# Reviewing a nanobody interface with an ArsR/SmtB family regulator

Target, a metalloregulator ArsR/SmtB family transcription factor from Oscillibacter sp.: MIEQRQELNRVAGYFKVLSDCSRIRILTLLLNDEYCVNDLAACLGMSKSAVSHQLRILRSECLVKSHRVGKQVFYSISDTYVQETLTAGKKHILRYFGGGSNRNE

Starting nanobody: QVQLVESGGGVVQAGGSLRLSCAASGSNVYILSMAWYRQAPGNVRRLVAAIRASVGTTNYEDSVRGRFTISRDNAENTVSLQMNSLKPEDTAIYYCNVKYFDSDEGEVFESWGQGTQVTVSS

In silico complex, binder last:
Amino acid sequence: MIEQRQELNRVAGYFKVLSDCSRIRILTLLLNDEYCVNDLAACLGMSKSAVSHQLRILRSECLVKSHRVGKQVFYSISDTYVQETLTAGKKHILRYFGGGSNRNE
Amino acid sequence: QVQLVESGGGVVQAGGSLRLSCAASGSNVYILSMAWYRQAPGNVRRLVAAIRASVGTTNYEDSVRGRFTISRDNAENTVSLQMNSLKPEDTAIYYCNVKYFDSDEGEVFESWGQGTQVTVSS
């Protein structure tokens, strides 16, 4: 009972972290490859400080991991479960809100 | 979208050198990385060397480390592969690869060159 409640609270926390557009945009880029803060900021039109802030939140919840190469820090998705969650959410949204891009030509 | 123009392949004797070049062009794109891949007959295409556009970090396949050097010319978005001490096992078709973010599509894409043959004779 108490152990199950704690587990569900952690699951809720996981989804709370995912419920931010900036964090979803960062995670979506990280599905392809690892990137440094400079590239994430340039792609998303965000400041480096804003990206760094979001990455600290994502890392504290184990959604992303990092490693250093020389002076640079690269970020990536922690595991395939994060990737699967994002993919499932996108498929759901596209199914019900995707208008289909195929227009009569 | 990004167009790629490759050059510099050819035939060379073992121990020789070649320099491959690939120029990338496109509008409304942010280039993330540039790379060279190669494919020998009967094998899958494999990474040879890559360079991150913004930070210049490089990555090499173990078999070419110390012999090949990847570099980038920011002015023309050109990536080069200097290949020294060439061996017969380096014989392959070499492909330029670019990863880029398209600001209009909001996604990361890859473009591939047509490939250039490198043949190292013993």

The site centred on an acidic target loop made up of D33, E34, Y35 and C36. Target helices supplied L29, N32, N38, D39, A42 and C43, and strands supplied V69, Q72 and F74. Numbering runs sequentially along each chain and follows no antibody scheme.

At the start, the binder's CDR1 residues Y30 and L32 lay against target D39 and C43. In CDR2, R52 engaged target E34 and F74, S54 hydrogen-bonded to target D39, and V55 touched target Q72. In CDR3, K99 paired with target D33, F101 covered target L29 and C43, and V108 met target N32.

All structures and binding effects described here were computed, not measured. Each trial was built on and compared with the best design up to that point, called the reference.

## CDR3 and CDR2 around the acidic loop

Trial 1, V108I in CDR3, left predicted binding about the same. Valine had touched target N32, and the slightly longer isoleucine also reached target L29 and Y35. There was evidently room for the extra carbon, but the wider contact brought no clear benefit, so valine stayed.

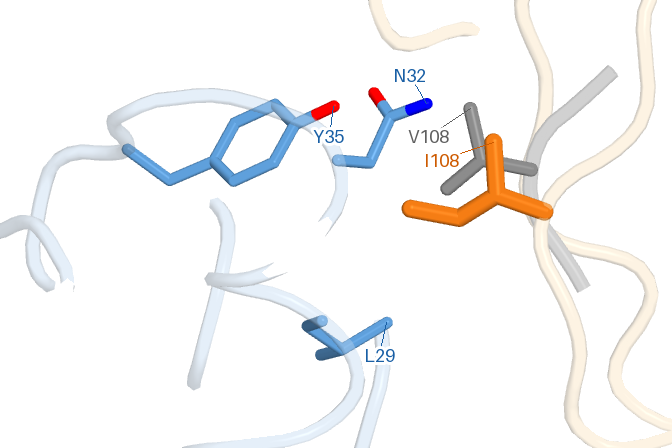
V108I is shown with target L29, N32 and Y35, the old side chain in gray, the new one in orange and the target's residues in blue. Dashes in these pictures mark polar contacts in a single prediction; some don't hold up in repeat predictions, and the text doesn't count them.

Trial 2, R52M in CDR2, was predicted to weaken binding. Arginine had formed a salt bridge with target E34, hydrogen-bonded to its backbone and rested against target F74. Methionine kept only the F74 contact. It can imitate the nonpolar stem of arginine but lacks the charged, hydrogen-donating tip, which probably mattered beside this loop.

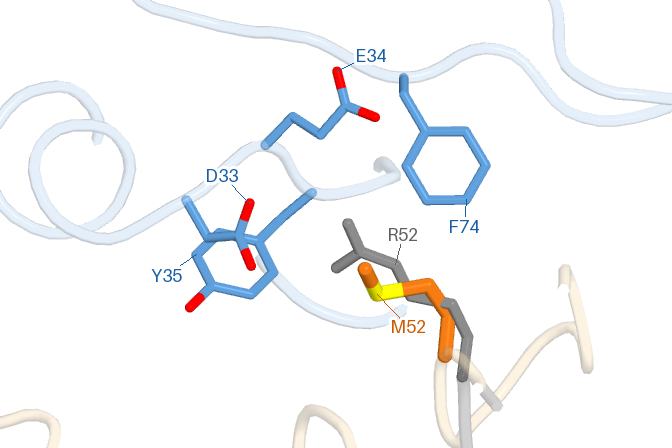
R52M is shown with target D33, E34, Y35 and F74.

In trial 3, V108F produced a large predicted loss. Valine had sat against target N32, whereas the phenylalanine variant could not be placed reliably on the target. A rigid ring may have suited this spot less well than a compact branched side chain, though no specific clash could be established.

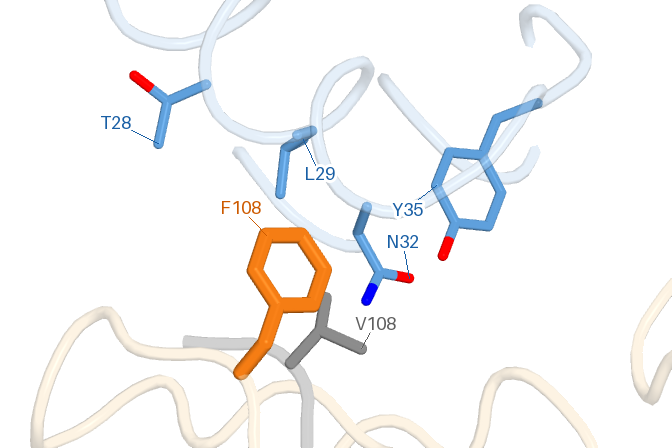
V108F is shown with target T28, L29, N32 and Y35.

Trial 4, K99W in CDR3, was inferior by the score. The salt bridge from lysine to target D33 gave way to contact between tryptophan and target N32. The bulky ring made no hydrogen bond in return, and seems to have been a poor exchange at this polar part of the site. The starting design remained the reference.

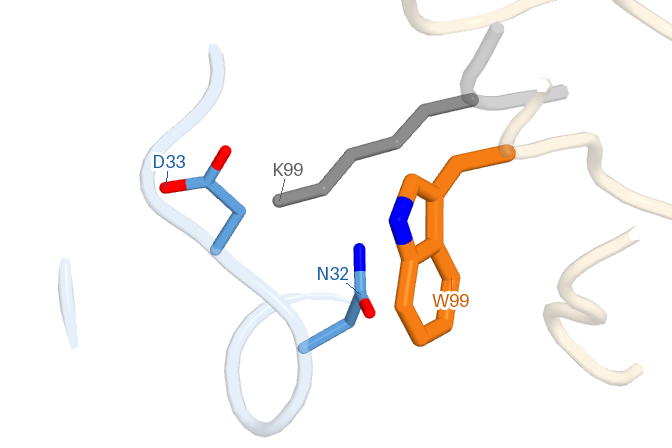
K99W is shown with target N32 and D33.

Trial 5, K99Q, was predicted to strengthen binding. Glutamine also gave up the salt bridge to target D33, but it hydrogen-bonded to target Y35 and lay against it. Its flexible, neutral amide can both donate and accept hydrogen bonds. Taken with the tryptophan result, this suggested that the charge was dispensable when another well-placed polar interaction replaced it. K99Q was carried forward into the reference.

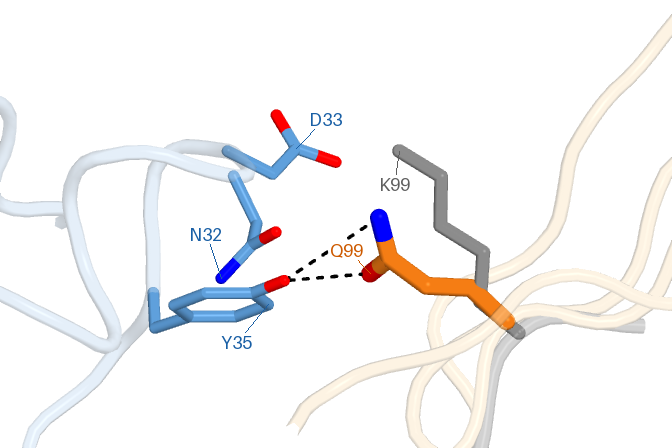
K99Q is shown with target N32, D33 and Y35.

## The CDR2 and CDR1 face

Trial 6, V55S in CDR2, gave a design expected to be a weaker binder. Serine still touched target Q72, as valine had, but nearby binder T57 lost the contact it made with target V69 in the reference. The larger, nonpolar valine may have helped seat this stretch of CDR2 against the target's strands, and it was retained.

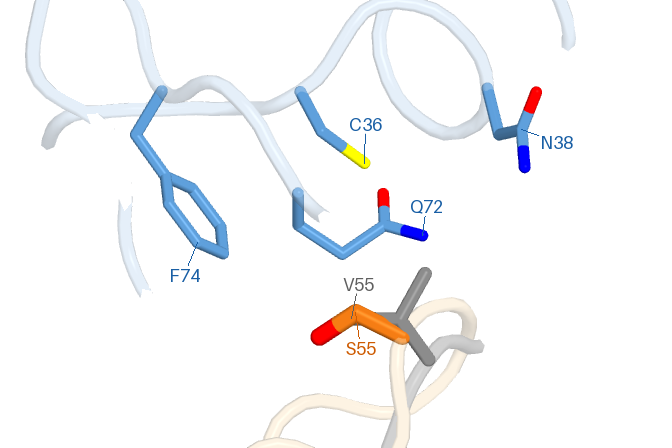
V55S is shown with target C36, N38, Q72 and F74.

Trial 7, Y30D in CDR1, was far inferior by the score. Tyrosine had hydrogen-bonded to target D39 while lying across target D39, A42 and C43. With aspartate, no dependable arrangement of the complex emerged. The mutation removed the ring and put a negative charge near an acidic target residue, and either change could have contributed.

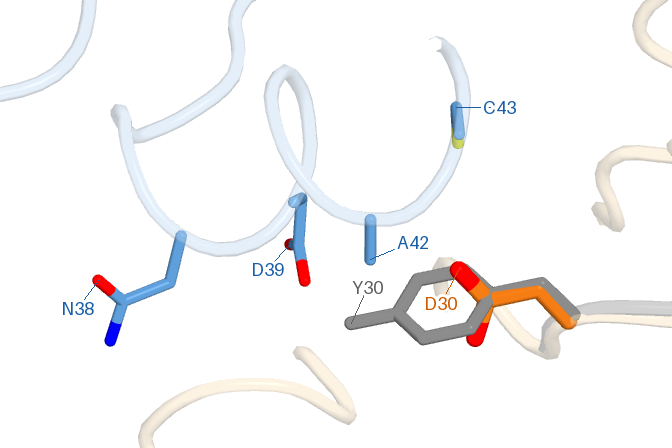
Y30D is shown laid onto the earlier design's pose, with target N38, D39, A42 and C43.

In trial 8, A53I in CDR2 brought a predicted gain. Neither alanine nor isoleucine touched the target consistently, and neighbouring binder R52 lost its salt bridge to target E34. The contacts therefore did not explain the result, although an effect on the shape of CDR2 was possible. A53I joined K99Q in the reference.

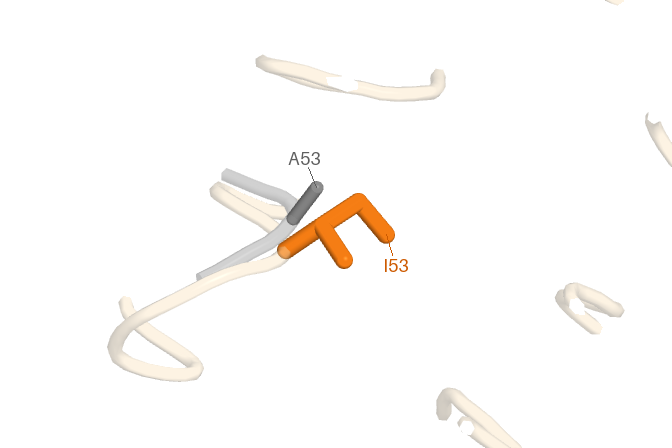
A53I is shown with no target residue close enough to be drawn.

## CDR3 at the helices and CDR2 from loop to strands

Trial 9, S103F in CDR3, was superior by the score. Serine had made no lasting contact, while phenylalanine settled against target C43. Over in CDR2, binder V55 also gained contact with target N38. Binder Y30, L32 and F101 already bordered the target's C43, so the new ring plausibly extended a nonpolar cluster around that cysteine. The reference now carried A53I, K99Q and S103F.

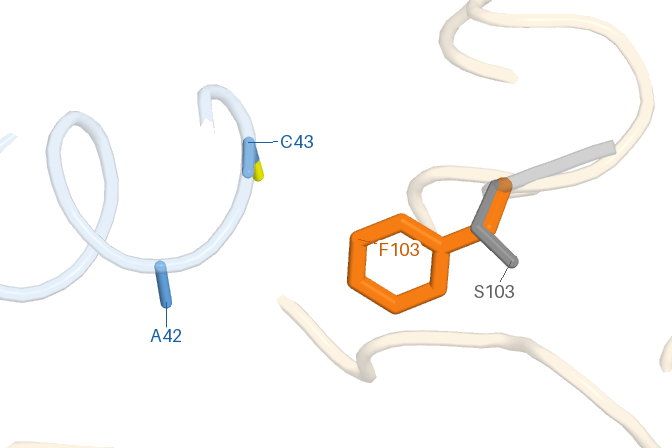
S103F is shown with target A42 and C43.

Trial 10, R52F, was predicted to weaken binding greatly. In this reference, the CDR2 arginine formed a salt bridge with target D33 and still engaged the target's E34 backbone and F74. The phenylalanine variant had no trustworthy placement. Like methionine, phenylalanine offers neither a charge nor a side-chain hydrogen-bond donor, and its stiff ring may also have been harder to accommodate. Arginine was kept.

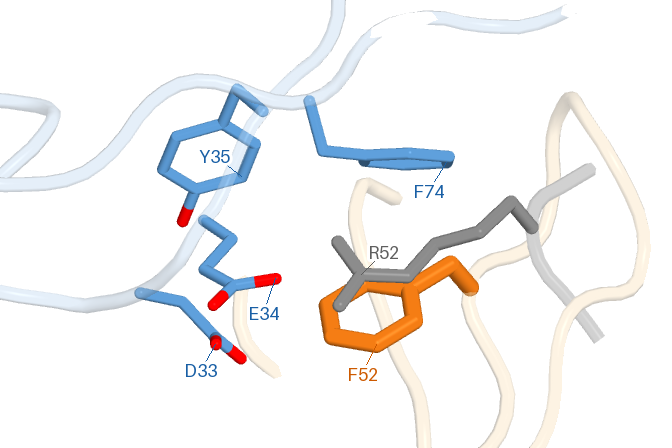
R52F is shown with target D33, E34, Y35 and F74.

Trial 11, F101Y in CDR3, was about level with the reference by the score. Tyrosine covered target L29 and C43 just as phenylalanine had. The shared ring appeared to do the work, while the added hydroxyl found no hydrogen-bond partner on the target. The mutation was not adopted.

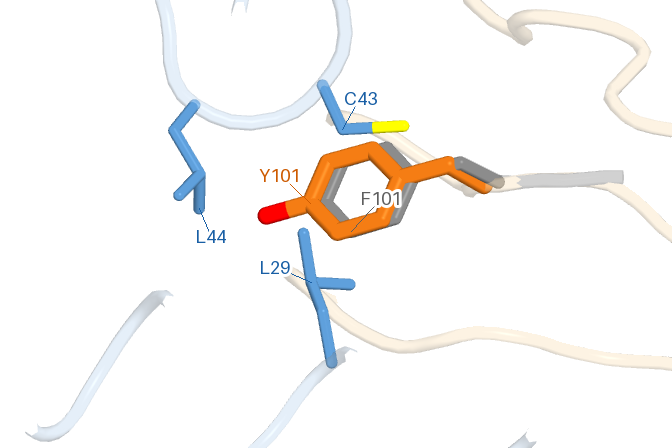
F101Y is shown with target L29, C43 and L44.

In trial 12, S54T in CDR2 made little difference to predicted binding. Serine had hydrogen-bonded to target D39, whereas threonine only grazed target N38 and D39. That bond apparently contributed little, as can happen when water is an equally good partner for the groups involved. Serine remained in the reference.

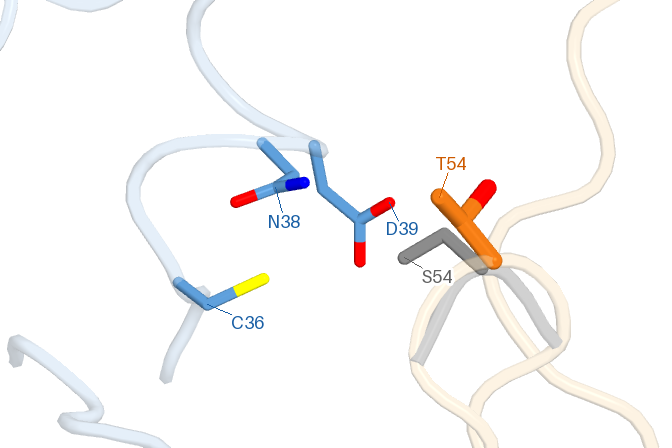
S54T is shown with target C36, N38 and D39.

Trial 13, T57I in CDR2, gave neither a clear predicted gain nor a loss. Threonine had rested on target V69 and F74, and isoleucine added target Q72. Meanwhile, binder V55 lost contact with target C36 and N38. Packing gained at one position may have been offset at the other, and the reference was unchanged.

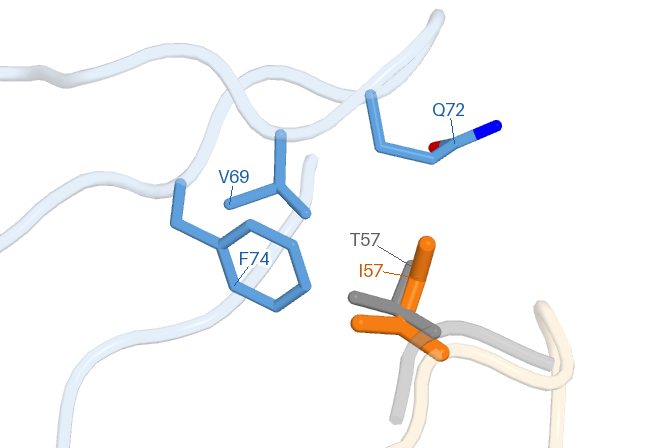
T57I is shown with target V69, Q72 and F74.

## CDR1 and CDR3 on the helical surface

Trial 14 applied Y30D to the updated reference and again produced a large predicted loss. Tyrosine had still supplied the hydrogen bond to target D39 and the cover over target D39, A42 and C43. Once more, the aspartate variant could not be positioned with confidence. The mutations adopted since trial 7 had not made this substitution tolerable.

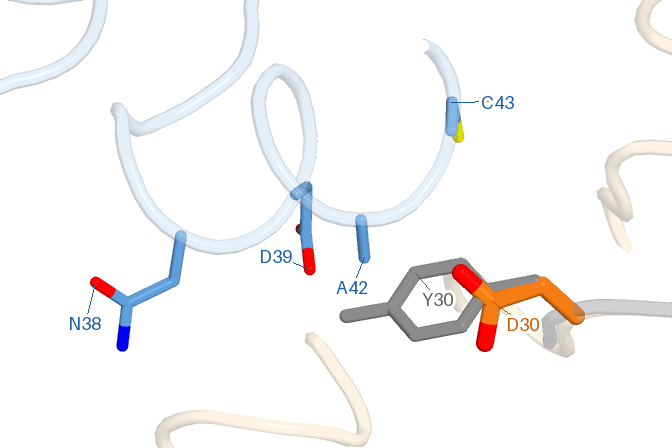
Y30D is shown superimposed on the earlier design's pose, beside target N38, D39, A42 and C43.

Trial 15, F101I, yielded a design expected to be a much weaker binder. The CDR3 phenylalanine had spanned target L29 and C43, while the complex with isoleucine was too uncertain for contacts to be assigned. Since tyrosine had been tolerated, the reach and flat face of a ring seemed to matter beyond nonpolar character alone.

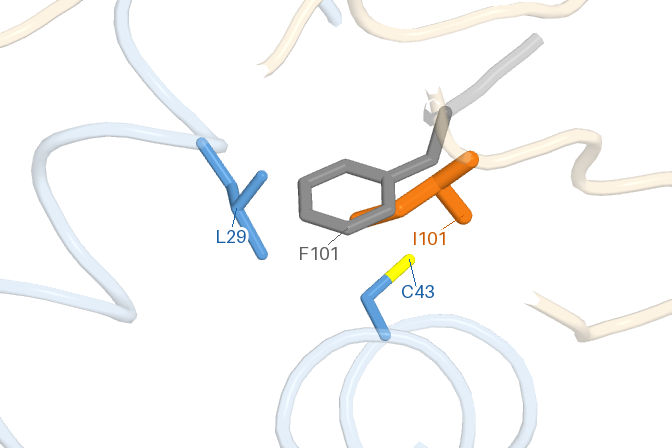
F101I is shown with target L29 and C43.

Trial 16, V108Y, was inferior by the score. Tyrosine kept valine's contact with target N32 and added target L29. However, binder Q99 no longer lay against target Y35, and binder V55 lost target C36 and N38. The ring may have been accommodated at the expense of the fit elsewhere. Both aromatic residues tried here were unfavorable, though the contacts did not reveal why phenylalanine had cost more.

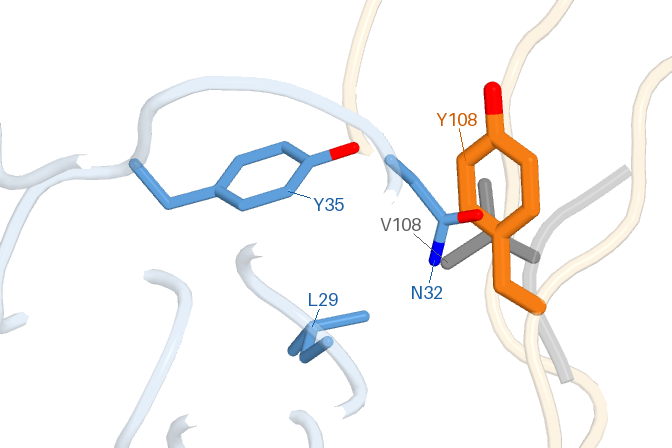
V108Y is shown with target L29, N32 and Y35.

In trial 17, F101N was predicted to weaken binding sharply. Phenylalanine had covered target L29 and C43, and with asparagine no reliable binding geometry was found. A short polar amide is a poor match for leucine and cysteine side chains, and the result supported the inference that this position needed an aromatic ring.

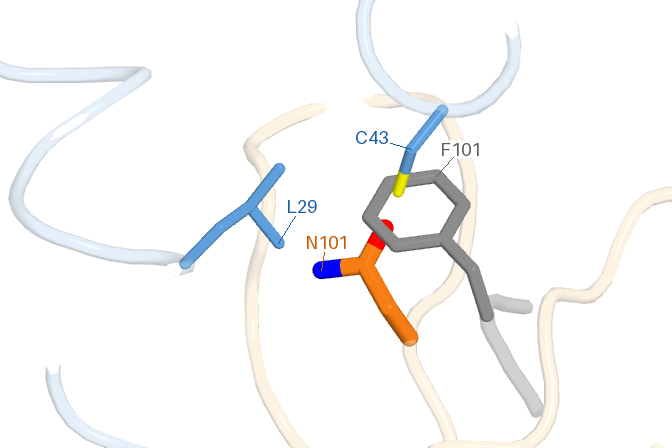
F101N is shown with target L29 and C43.

Trial 18, Y30L, led to a predicted loss. Leucine preserved tyrosine's contacts with target A42 and C43 but lost both the hydrogen bond and the packing with target D39. The setback was milder than with aspartate. Nonpolar cover of the helix thus seemed to account for part of tyrosine's value, and its reach to D39 for another part.

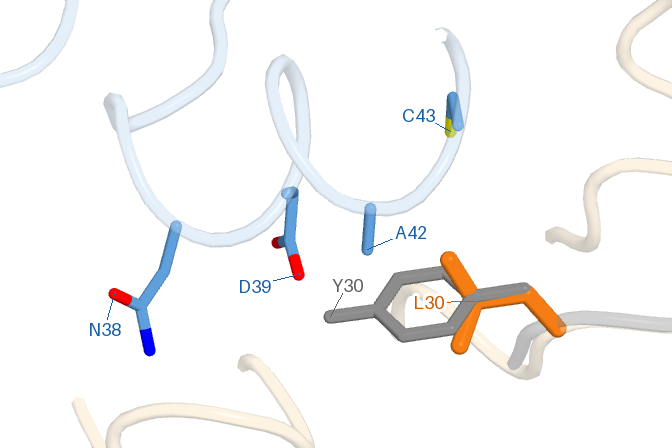
Y30L is shown with target N38, D39, A42 and C43.

Trial 19, V108P, was predicted to weaken binding. Proline touched target L29 as well as target N32, valine's partner, but binder Q99 lost its hydrogen bond and its packing with target Y35. Proline restricts the backbone and lacks an amide hydrogen, so it may have reshaped CDR3 enough to displace the glutamine. Valine was retained.

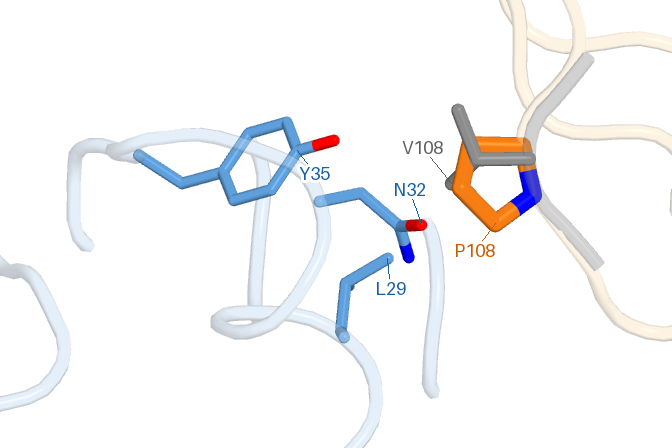
V108P is shown with target L29, N32 and Y35.

## The interface as a whole

The best design overall was the reference established in trial 9, carrying A53I, K99Q and S103F. It was far superior to the start by the score, and its interface was predicted with confidence.

Final nanobody: QVQLVESGGGVVQAGGSLRLSCAASGSNVYILSMAWYRQAPGNVRRLVAAIRISVGTTNYEDSVRGRFTISRDNAENTVSLQMNSLKPEDTAIYYCNVQYFDFDEGEVFESWGQGTQVTVSS

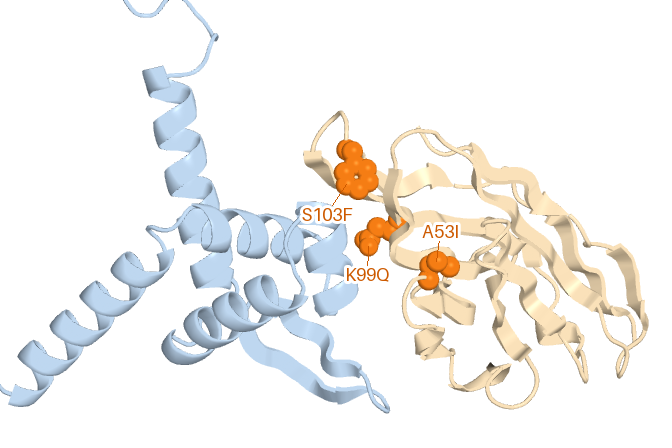
The whole final complex is shown with the target in pale blue, the binder in pale orange and the side chains that differ from the start as orange spheres.

On the target's helices, the predictions favored aromatic cover around C43. Binder position 30 did best as tyrosine, which lay over target A42 and C43 and hydrogen-bonded to target D39. Position 101 called for phenylalanine or tyrosine across target L29 and C43, and position 103 did better with phenylalanine than with serine. Binder L32 also contacted target Y35, D39 and C43, but was never varied.

Along the acidic loop, the predictions favored polar partners: arginine at binder position 52 for target D33 and the E34 backbone, and glutamine at 99 for target Y35. Branched nonpolar residues suited the supporting binder positions, with valine at 55, valine or isoleucine at 108, and isoleucine at 53 for reasons the contacts left open. S54T and T57I were tolerated without clear benefit.

The predictions argued against aspartate or leucine at binder position 30, nonpolar replacements for R52, serine at 55, tryptophan at 99, loss of the ring at 101, and aromatic residues or proline at 108. Touching more of the target was not enough in itself, because several mutations that widened their own contact came with losses elsewhere in the interface and gave no predicted gain.